Target, shikimate kinase from Hydrogenibacillus: MFLVGFMGAGKTTVGPLVAARLGRRWVDMDALLEARFGRPIAAFFQTEGEAAFRREEKALLFRLTDERAPLVVSTGGGVVVDPENRARMRAAGTVVFLYAPLSAVRERVGADPARPLLAGGEAAMRALFRRRFALYRAAAHCAISTARFSPEAAAARIAAYVRHREDGHAGMPDGTQS

Starting minibinder: MNDLLNQWLEGAEKVSDKELDKVLDDFQEMAEAMPDDDVKKYKKKIRKIFKILFKRFGKKHPELLEEYKKAEKEILNR

Computed backbone of the complex, before any changes:
Amino acid sequence: MFLVGFMGAGKTTVGPLVAARLGRRWVDMDALLEARFGRPIAAFFQTEGEAAFRREEKALLFRLTDERAPLVVSTGGGVVVDPENRARMRAAGTVVFLYAPLSAVRERVGADPARPLLAGGEAAMRALFRRRFALYRAAAHCAISTARFSPEAAAARIAAYVRHREDGHAGMPDGTQS
Amino acid sequence: MNDLLNQWLEGAEKVSDKELDKVLDDFQEMAEAMPDDDVKKYKKKIRKIFKILFKRFGKKHPELLEEYKKAEKEILNR
């Protein structure tokens, strides 16, 4: 299964907890990419550019989707930009959108000095949030707000949803429990 | 989308007065980020969440309520 969502949504906190509940291995794509690069993603972006990063990100995602053993994959915030990545994740497993409010996202981005604030600041961040919200929504089978649940409560809800889909209760994100 | 809106609905009834302004602004921002087709599909639920938040927000900030209701109308009329 795959966790998608904006940075600061809690994918790295919730991911291991979901994995423990499902008896699966947890992987963090950004950590694996940084280990492969031997440097932070921001440094890779600066020297190699976004297109090179997106190629490496896609290659890693495709290797993870080919894995026979079930995984819990915490994805990078931009993995959903490529429609082939969205289609691949949905075909390979359950995709869950971890939603966080823009106020929480802004606080996380603003507190990280390694992340450049865009010219236009607030407006640029809001535009990015709006653009990516639709992509996370399109990629996901269901969504959970990390503003409303503790990490443990969110992980319990996600694990139950994943079990339901895998036990032949595969349904629409809108359907079987609402 | 329905699952997020249900979570907002549950939270809106329980939000503290201290967090009310932030929660209303956060909900408005999410509703503005929603695709137009989702806004149309879930219009009644979005309006219900705003109604719950506005009831308390209007008591706290009576002078701001009409501005926020205008923003709601713009969201819902997409």

All structures here were computed, so every binding outcome was a prediction rather than a measurement.

## Mutant 1: L4E+E10R

L4E+E10R was predicted to weaken binding greatly compared with the starting design. In the binder's first helix, Leu4 had nestled among target Tyr99, Phe133, Ala143, Ile144 and Ser145, while Glu10 only grazed target Arg148. The mutant could not be placed reliably on the target. Burying a charge at position 4 was the likelier cause, though the swaps were not tested separately.

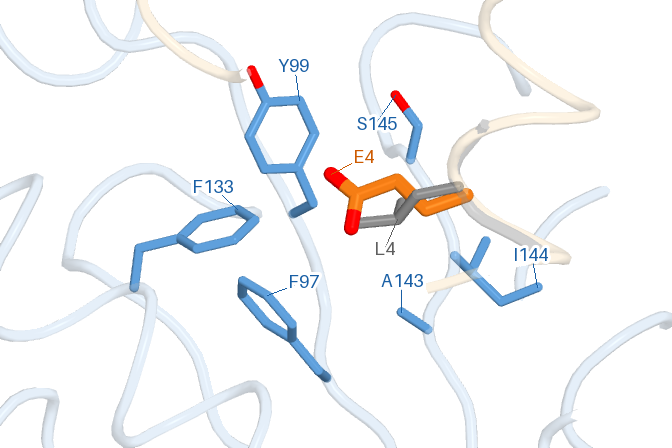
L4E laid onto the earlier pose, with the old side chain gray, the new one orange, and target residues including Tyr99, Phe133 and Ile144 blue. In every panel, a dashed line is a polar contact in that particular model; the description keeps to bonds found in a majority of the models.

## Mutant 2: M34L

M34L was predicted to destabilize the complex. Both methionine and leucine at this binder loop position touched target Phe133, but neighboring binder Ala33 lost its contact with target Phe129. The branched leucine may have fitted less easily than the flexible methionine.

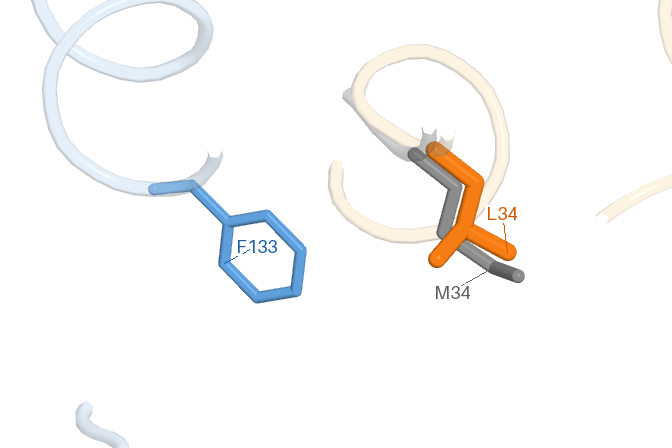
M34L beside target Phe133.

## Mutant 3: L4N

On its own, L4N was predicted to weaken binding severely. No dependable bound arrangement remained. Asparagine is close to leucine in size but polar, which suggested that the patch around target Tyr99, Phe133 and Ile144 needed a hydrophobic partner.

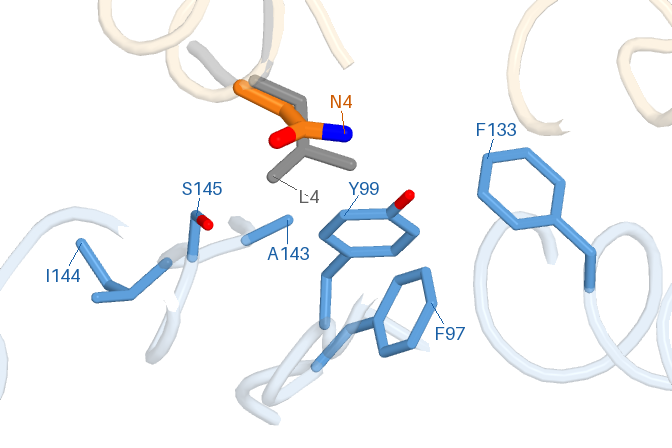
L4N laid onto the earlier pose, near target Tyr99, Phe133 and Ile144.

## Mutant 4: Q7Y+E29Y

Together, Q7Y+E29Y was predicted to destabilize the complex sharply, leaving the start as the best design so far. Binder Gln7 had hydrogen-bonded to the target backbone at Ala143 and Ser145, and Glu29, in the binder's second helix, had formed salt bridges with target Arg126 and Arg130. With both tyrosines, the binder's placement became uncertain. Either bulky ring could have disrupted these polar contacts.

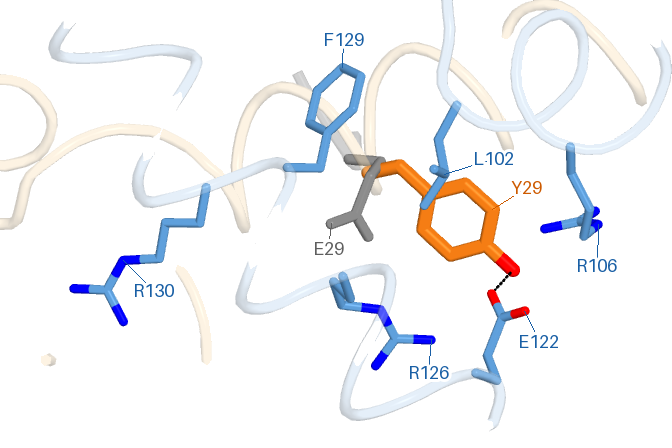
E29Y with target residues including Leu102, Arg126, Phe129 and Arg130.

## Mutant 5: M30L

M30L was predicted to strengthen binding, and this mutant became the best design so far. Like methionine, the leucine in the binder's second helix lay against target Tyr99 and Phe133, and it added a backbone hydrogen bond to Tyr99. Its compact shape may have seated the helix differently on these rings.

Other contacts shifted too. Binder Trp8 reached target Ala147 and Arg148, and binder Glu29 traded packing on target Leu102 for Pro101. Binder Leu4 lost touch with target Phe133, and binder Asp26 lost its hydrogen bond to target Ser103.

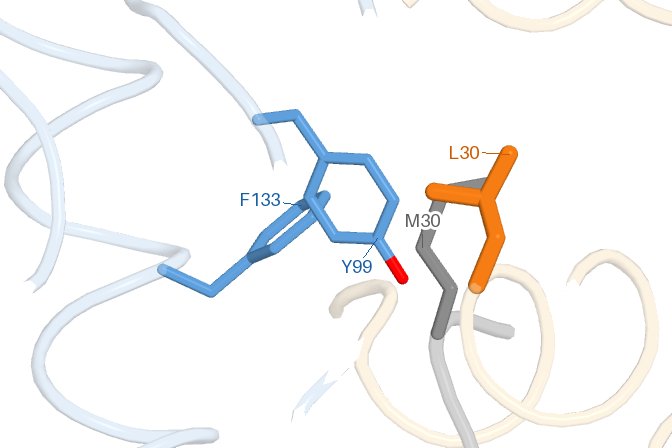
M30L beside target Tyr99 and Phe133.

## Mutant 6: W8Y

Adding W8Y was predicted to stabilize the complex further, and the swap was carried forward with M30L. In the binder's first helix, tryptophan had rested on target Ala147 and Arg148. Tyrosine kept the Arg148 contact, packed against target Tyr99 and Ser145, and hydrogen-bonded to Ser145. A smaller ring with a polar tip appeared to suit this partly aromatic, partly polar site.

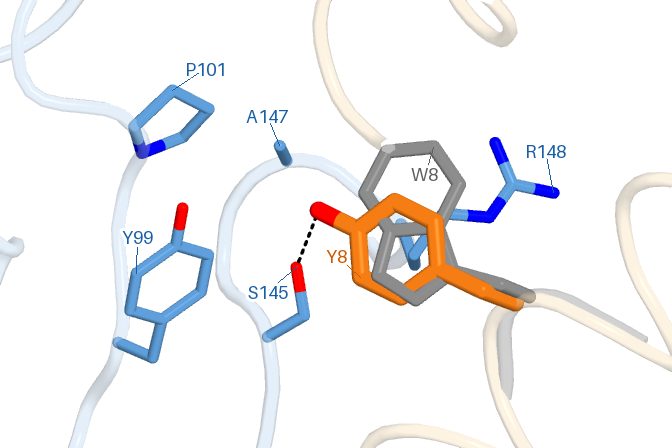
W8Y among target Tyr99, Pro101, Ser145, Ala147 and Arg148.

## Mutant 7: Y8F

Y8F was predicted to weaken binding, so binder Tyr8 stayed. Phenylalanine retained only the contact with target Arg148, losing the hydrogen bond to Ser145 and the packing on Ser145 and Tyr99. Because the swap removed just the hydroxyl, that group probably helped hold the ring in place.

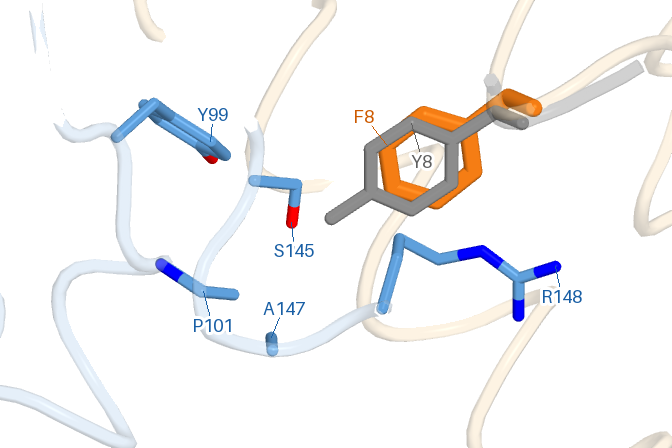
Y8F with target residues including Tyr99, Ser145 and Arg148.

## Mutant 8: L30Q

A large destabilization of the complex was predicted for L30Q. Binder Leu30 had sat against target Tyr99 and Phe133, whereas the glutamine mutant found no convincing way to bind. A polar amide was probably a poor match for those aromatic surfaces.

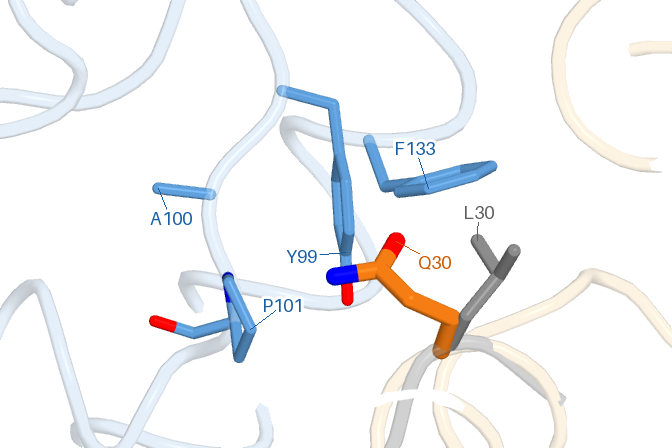
L30Q laid onto the earlier pose, near target Tyr99, Ala100, Pro101 and Phe133.

## Mutant 9: R78E

R78E left predicted binding essentially unchanged and was not kept. The binder's terminal Arg78 had been near target Arg130, another positive charge. Glutamate removed that pairing but made no lasting contact of its own, and binder Glu29 lost its packing on target Ser103.

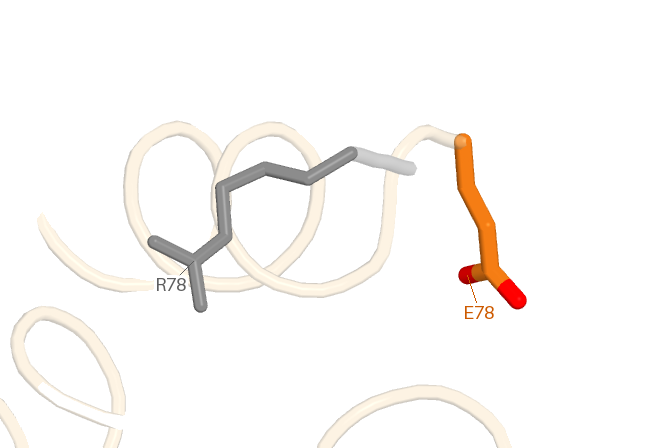
R78E with the old binder laid onto the new pose and no target residue close enough to draw.

## Mutant 10: R78Q

R78Q was predicted to neither stabilize nor destabilize the complex, and binder Arg78 again stayed. Neutral glutamine also removed the like charge near target Arg130 without engaging the target. Any repulsion at this chain end therefore seemed to cost little.

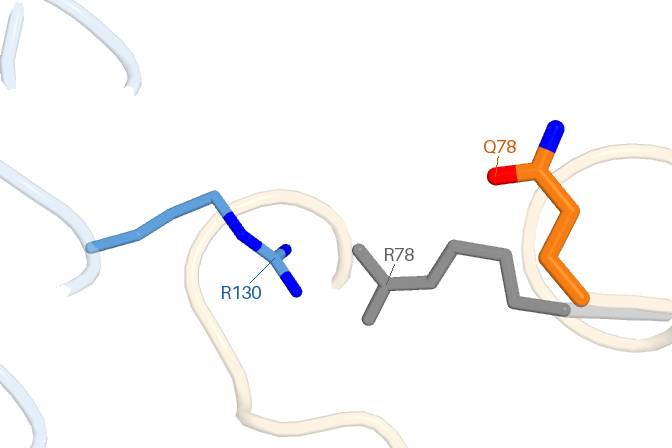
R78Q with target Arg130.

## Mutant 11: L30A

L30A was predicted to weaken binding greatly. Alanine preserved the backbone hydrogen bond and packing with target Tyr99 but no longer reached target Phe133. Binder Asp3 and Leu4 also lost packing on target Ala143, and Leu4 on target Ile144. Alongside L30Q, this suggested that position 30 needed both bulk and hydrophobicity.

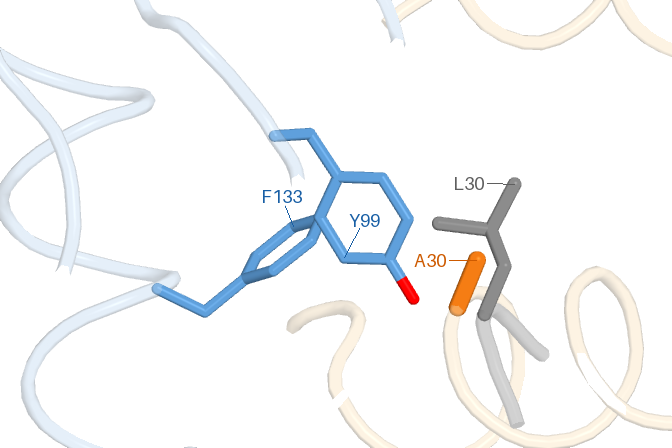
L30A beside target Tyr99 and Phe133.

## Mutant 12: E29Q+D38W

E29Q+D38W was predicted to strengthen binding, and both swaps joined the best design so far. By this stage, binder Glu29 lay on target Pro101 and Ser103, hydrogen-bonding to the Leu102 and Ser103 backbone and to the Ser103 side chain. Glutamine kept all of this except the packing on Ser103.

In the binder's third helix, Asp38 had formed a salt bridge with target Arg137. Tryptophan instead spread across target Phe133, Ala134 and Arg137, while binder Asp3 took up a salt bridge to that arginine. Binder Leu4 regained target Phe133, and binder Pro35 lost target Ala134. The broad indole ring offered a plausible explanation for the gain, but neither swap was tested alone.

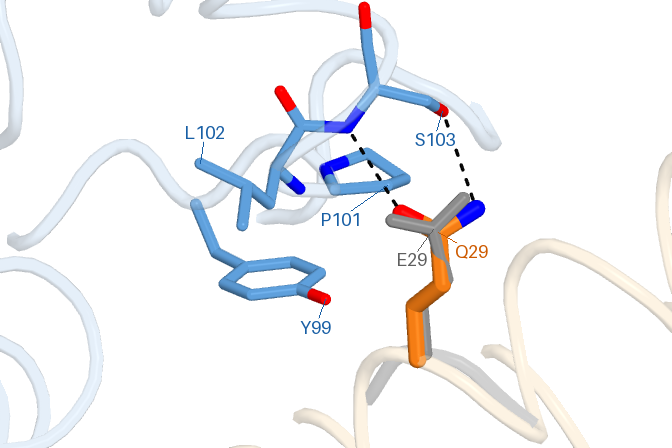
E29Q with target Tyr99, Pro101, Leu102 and Ser103.

## Mutant 13: D37K

D37K made no appreciable difference to predicted binding and was not adopted. Neither side chain at this position in the binder's third helix contacted the target consistently, which probably explained why charge reversal was tolerated.

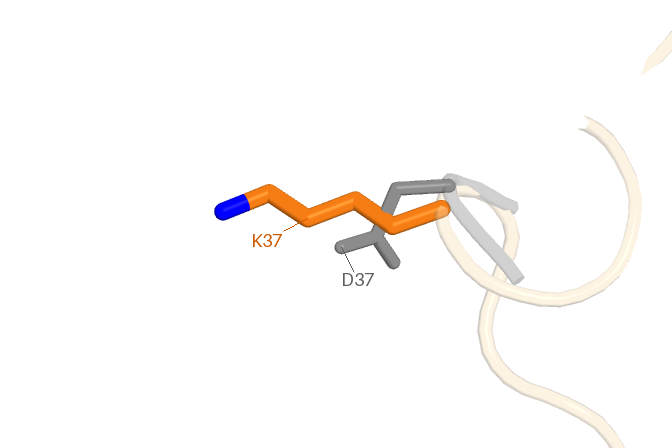
D37K, with no target residue near enough to show.

## Mutant 14: Q7N+W38Y

Q7N+W38Y was predicted to destabilize the complex severely. The shorter binder Asn7 kept the hydrogen bond to the target backbone at Ser145 and touched Arg148 and Phe149, but lost the bond to Ala143. Binder Tyr38 held none of tryptophan's contacts with target Phe133, Ala134 and Arg137, and binder Tyr8 came away from target Tyr99. Either swap, or both, could have been responsible.

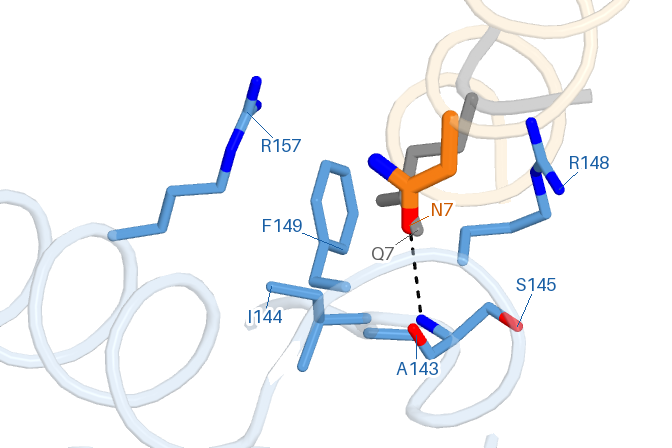
Q7N with target residues including Ala143, Ser145, Arg148 and Phe149.

## Mutant 15: N6D

With N6D, the predicted stability of the complex stayed about the same, and the swap was left out. Although binder position 6 lay between interface residues in the first helix, neither asparagine nor aspartate engaged the target there.

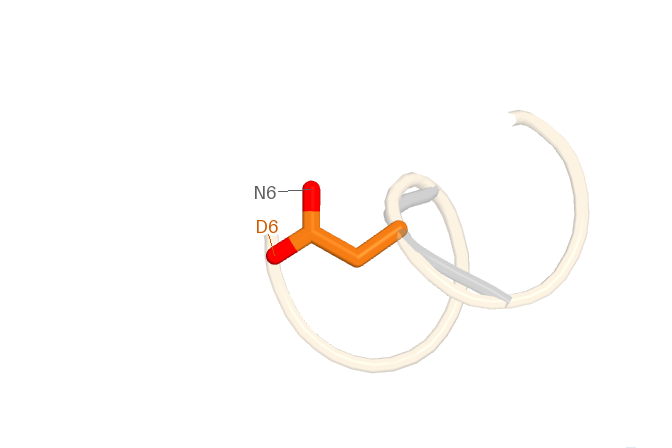
N6D, with no target residue within drawing range.

## Mutant 16: G11Q

Much weaker binding was predicted for G11Q. Gly11, in the binder's first helix, had only brushed target Arg148, whereas glutamine packed against it. The contacts did not explain the loss.

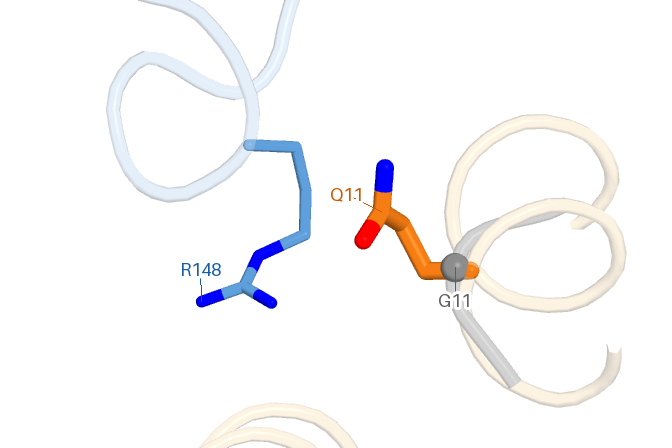
G11Q beside target Arg148.

## Mutant 17: Q7L

Q7L was predicted to weaken binding drastically, leaving no trustworthy bound structure. Binder Gln7 had touched target Phe149 and hydrogen-bonded to the backbone of the target strand at Ala143 and Ser145. Leucine's side chain cannot make such bonds, which pointed to the amide as an anchor.

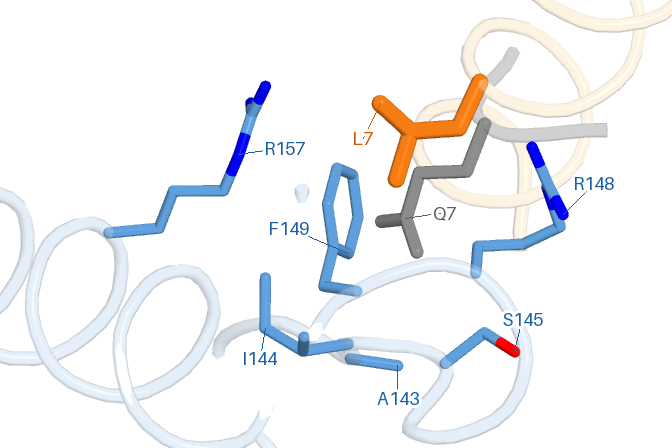
Q7L laid onto the earlier pose, near target Ala143, Ser145 and Phe149.

## Mutant 18: L4V+Y8L

L4V+Y8L was predicted to destabilize the complex greatly and was not kept. The mutant had no well-defined position on the target. Valine may have been too short to fill binder Leu4's site by target Tyr99 and Phe133, while leucine lacked the ring and hydroxyl that binder Tyr8 had presented to target Tyr99 and Ser145. Their separate effects remained unknown.

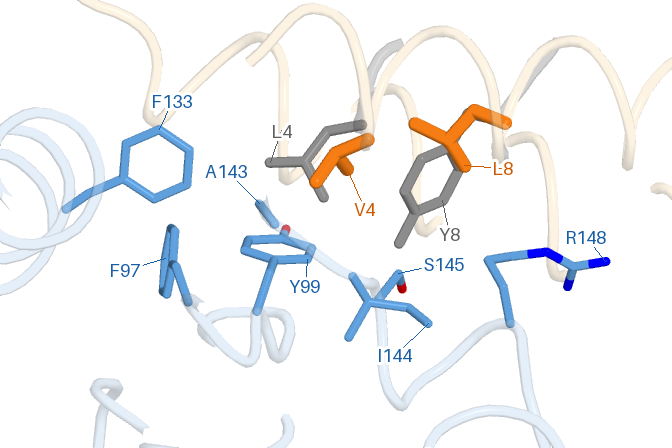
L4V+Y8L with target residues including Tyr99, Phe133, Ser145 and Arg148.

## The final design

The best design overall was mutant 12, which carried W8Y+E29Q+M30L+D38W. It was predicted to bind far more strongly than the start, with a confidently modeled interface.

Final sequence: MNDLLNQYLEGAEKVSDKELDKVLDDFQQLAEAMPDDWVKKYKKKIRKIFKILFKRFGKKHPELLEEYKKAEKEILNR

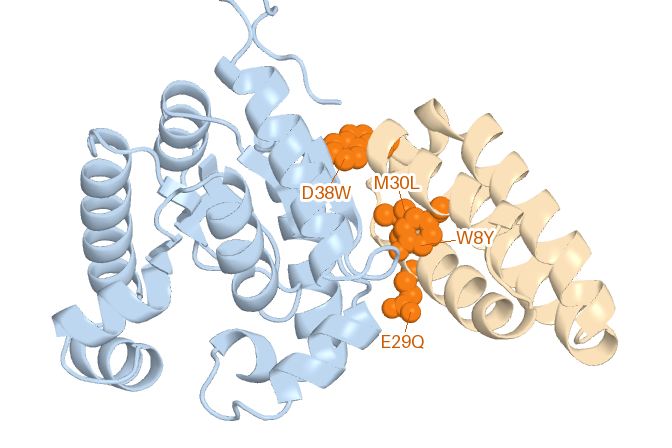
The whole final complex, with the target pale blue, the binder pale orange, and the side chains changed by W8Y+E29Q+M30L+D38W as orange spheres.

## What the target wanted from a binder

The predictions favored hydrophobic cover for target Tyr99 and Phe133, supplied by leucines at binder positions 4 and 30, with methionine preferred to leucine at 34. Along the target strand from Ala143 to Ser145, they favored well-placed polar groups: binder Gln7 bonding to the backbone and the hydroxyl of binder Tyr8 bonding to Ser145. Binder Gln29 and Trp38 were favored as a pair, one hydrogen-bonding at target Leu102 and Ser103, the other covering target Phe133, Ala134 and Arg137.

On the binder, the predictions argued against polar side chains at 4 or 30, a small one at 30, leucine at 7, removal of the hydroxyl at 8, and glutamine in place of Gly11. Charge changes at 6, 37 and 78 made little predicted difference.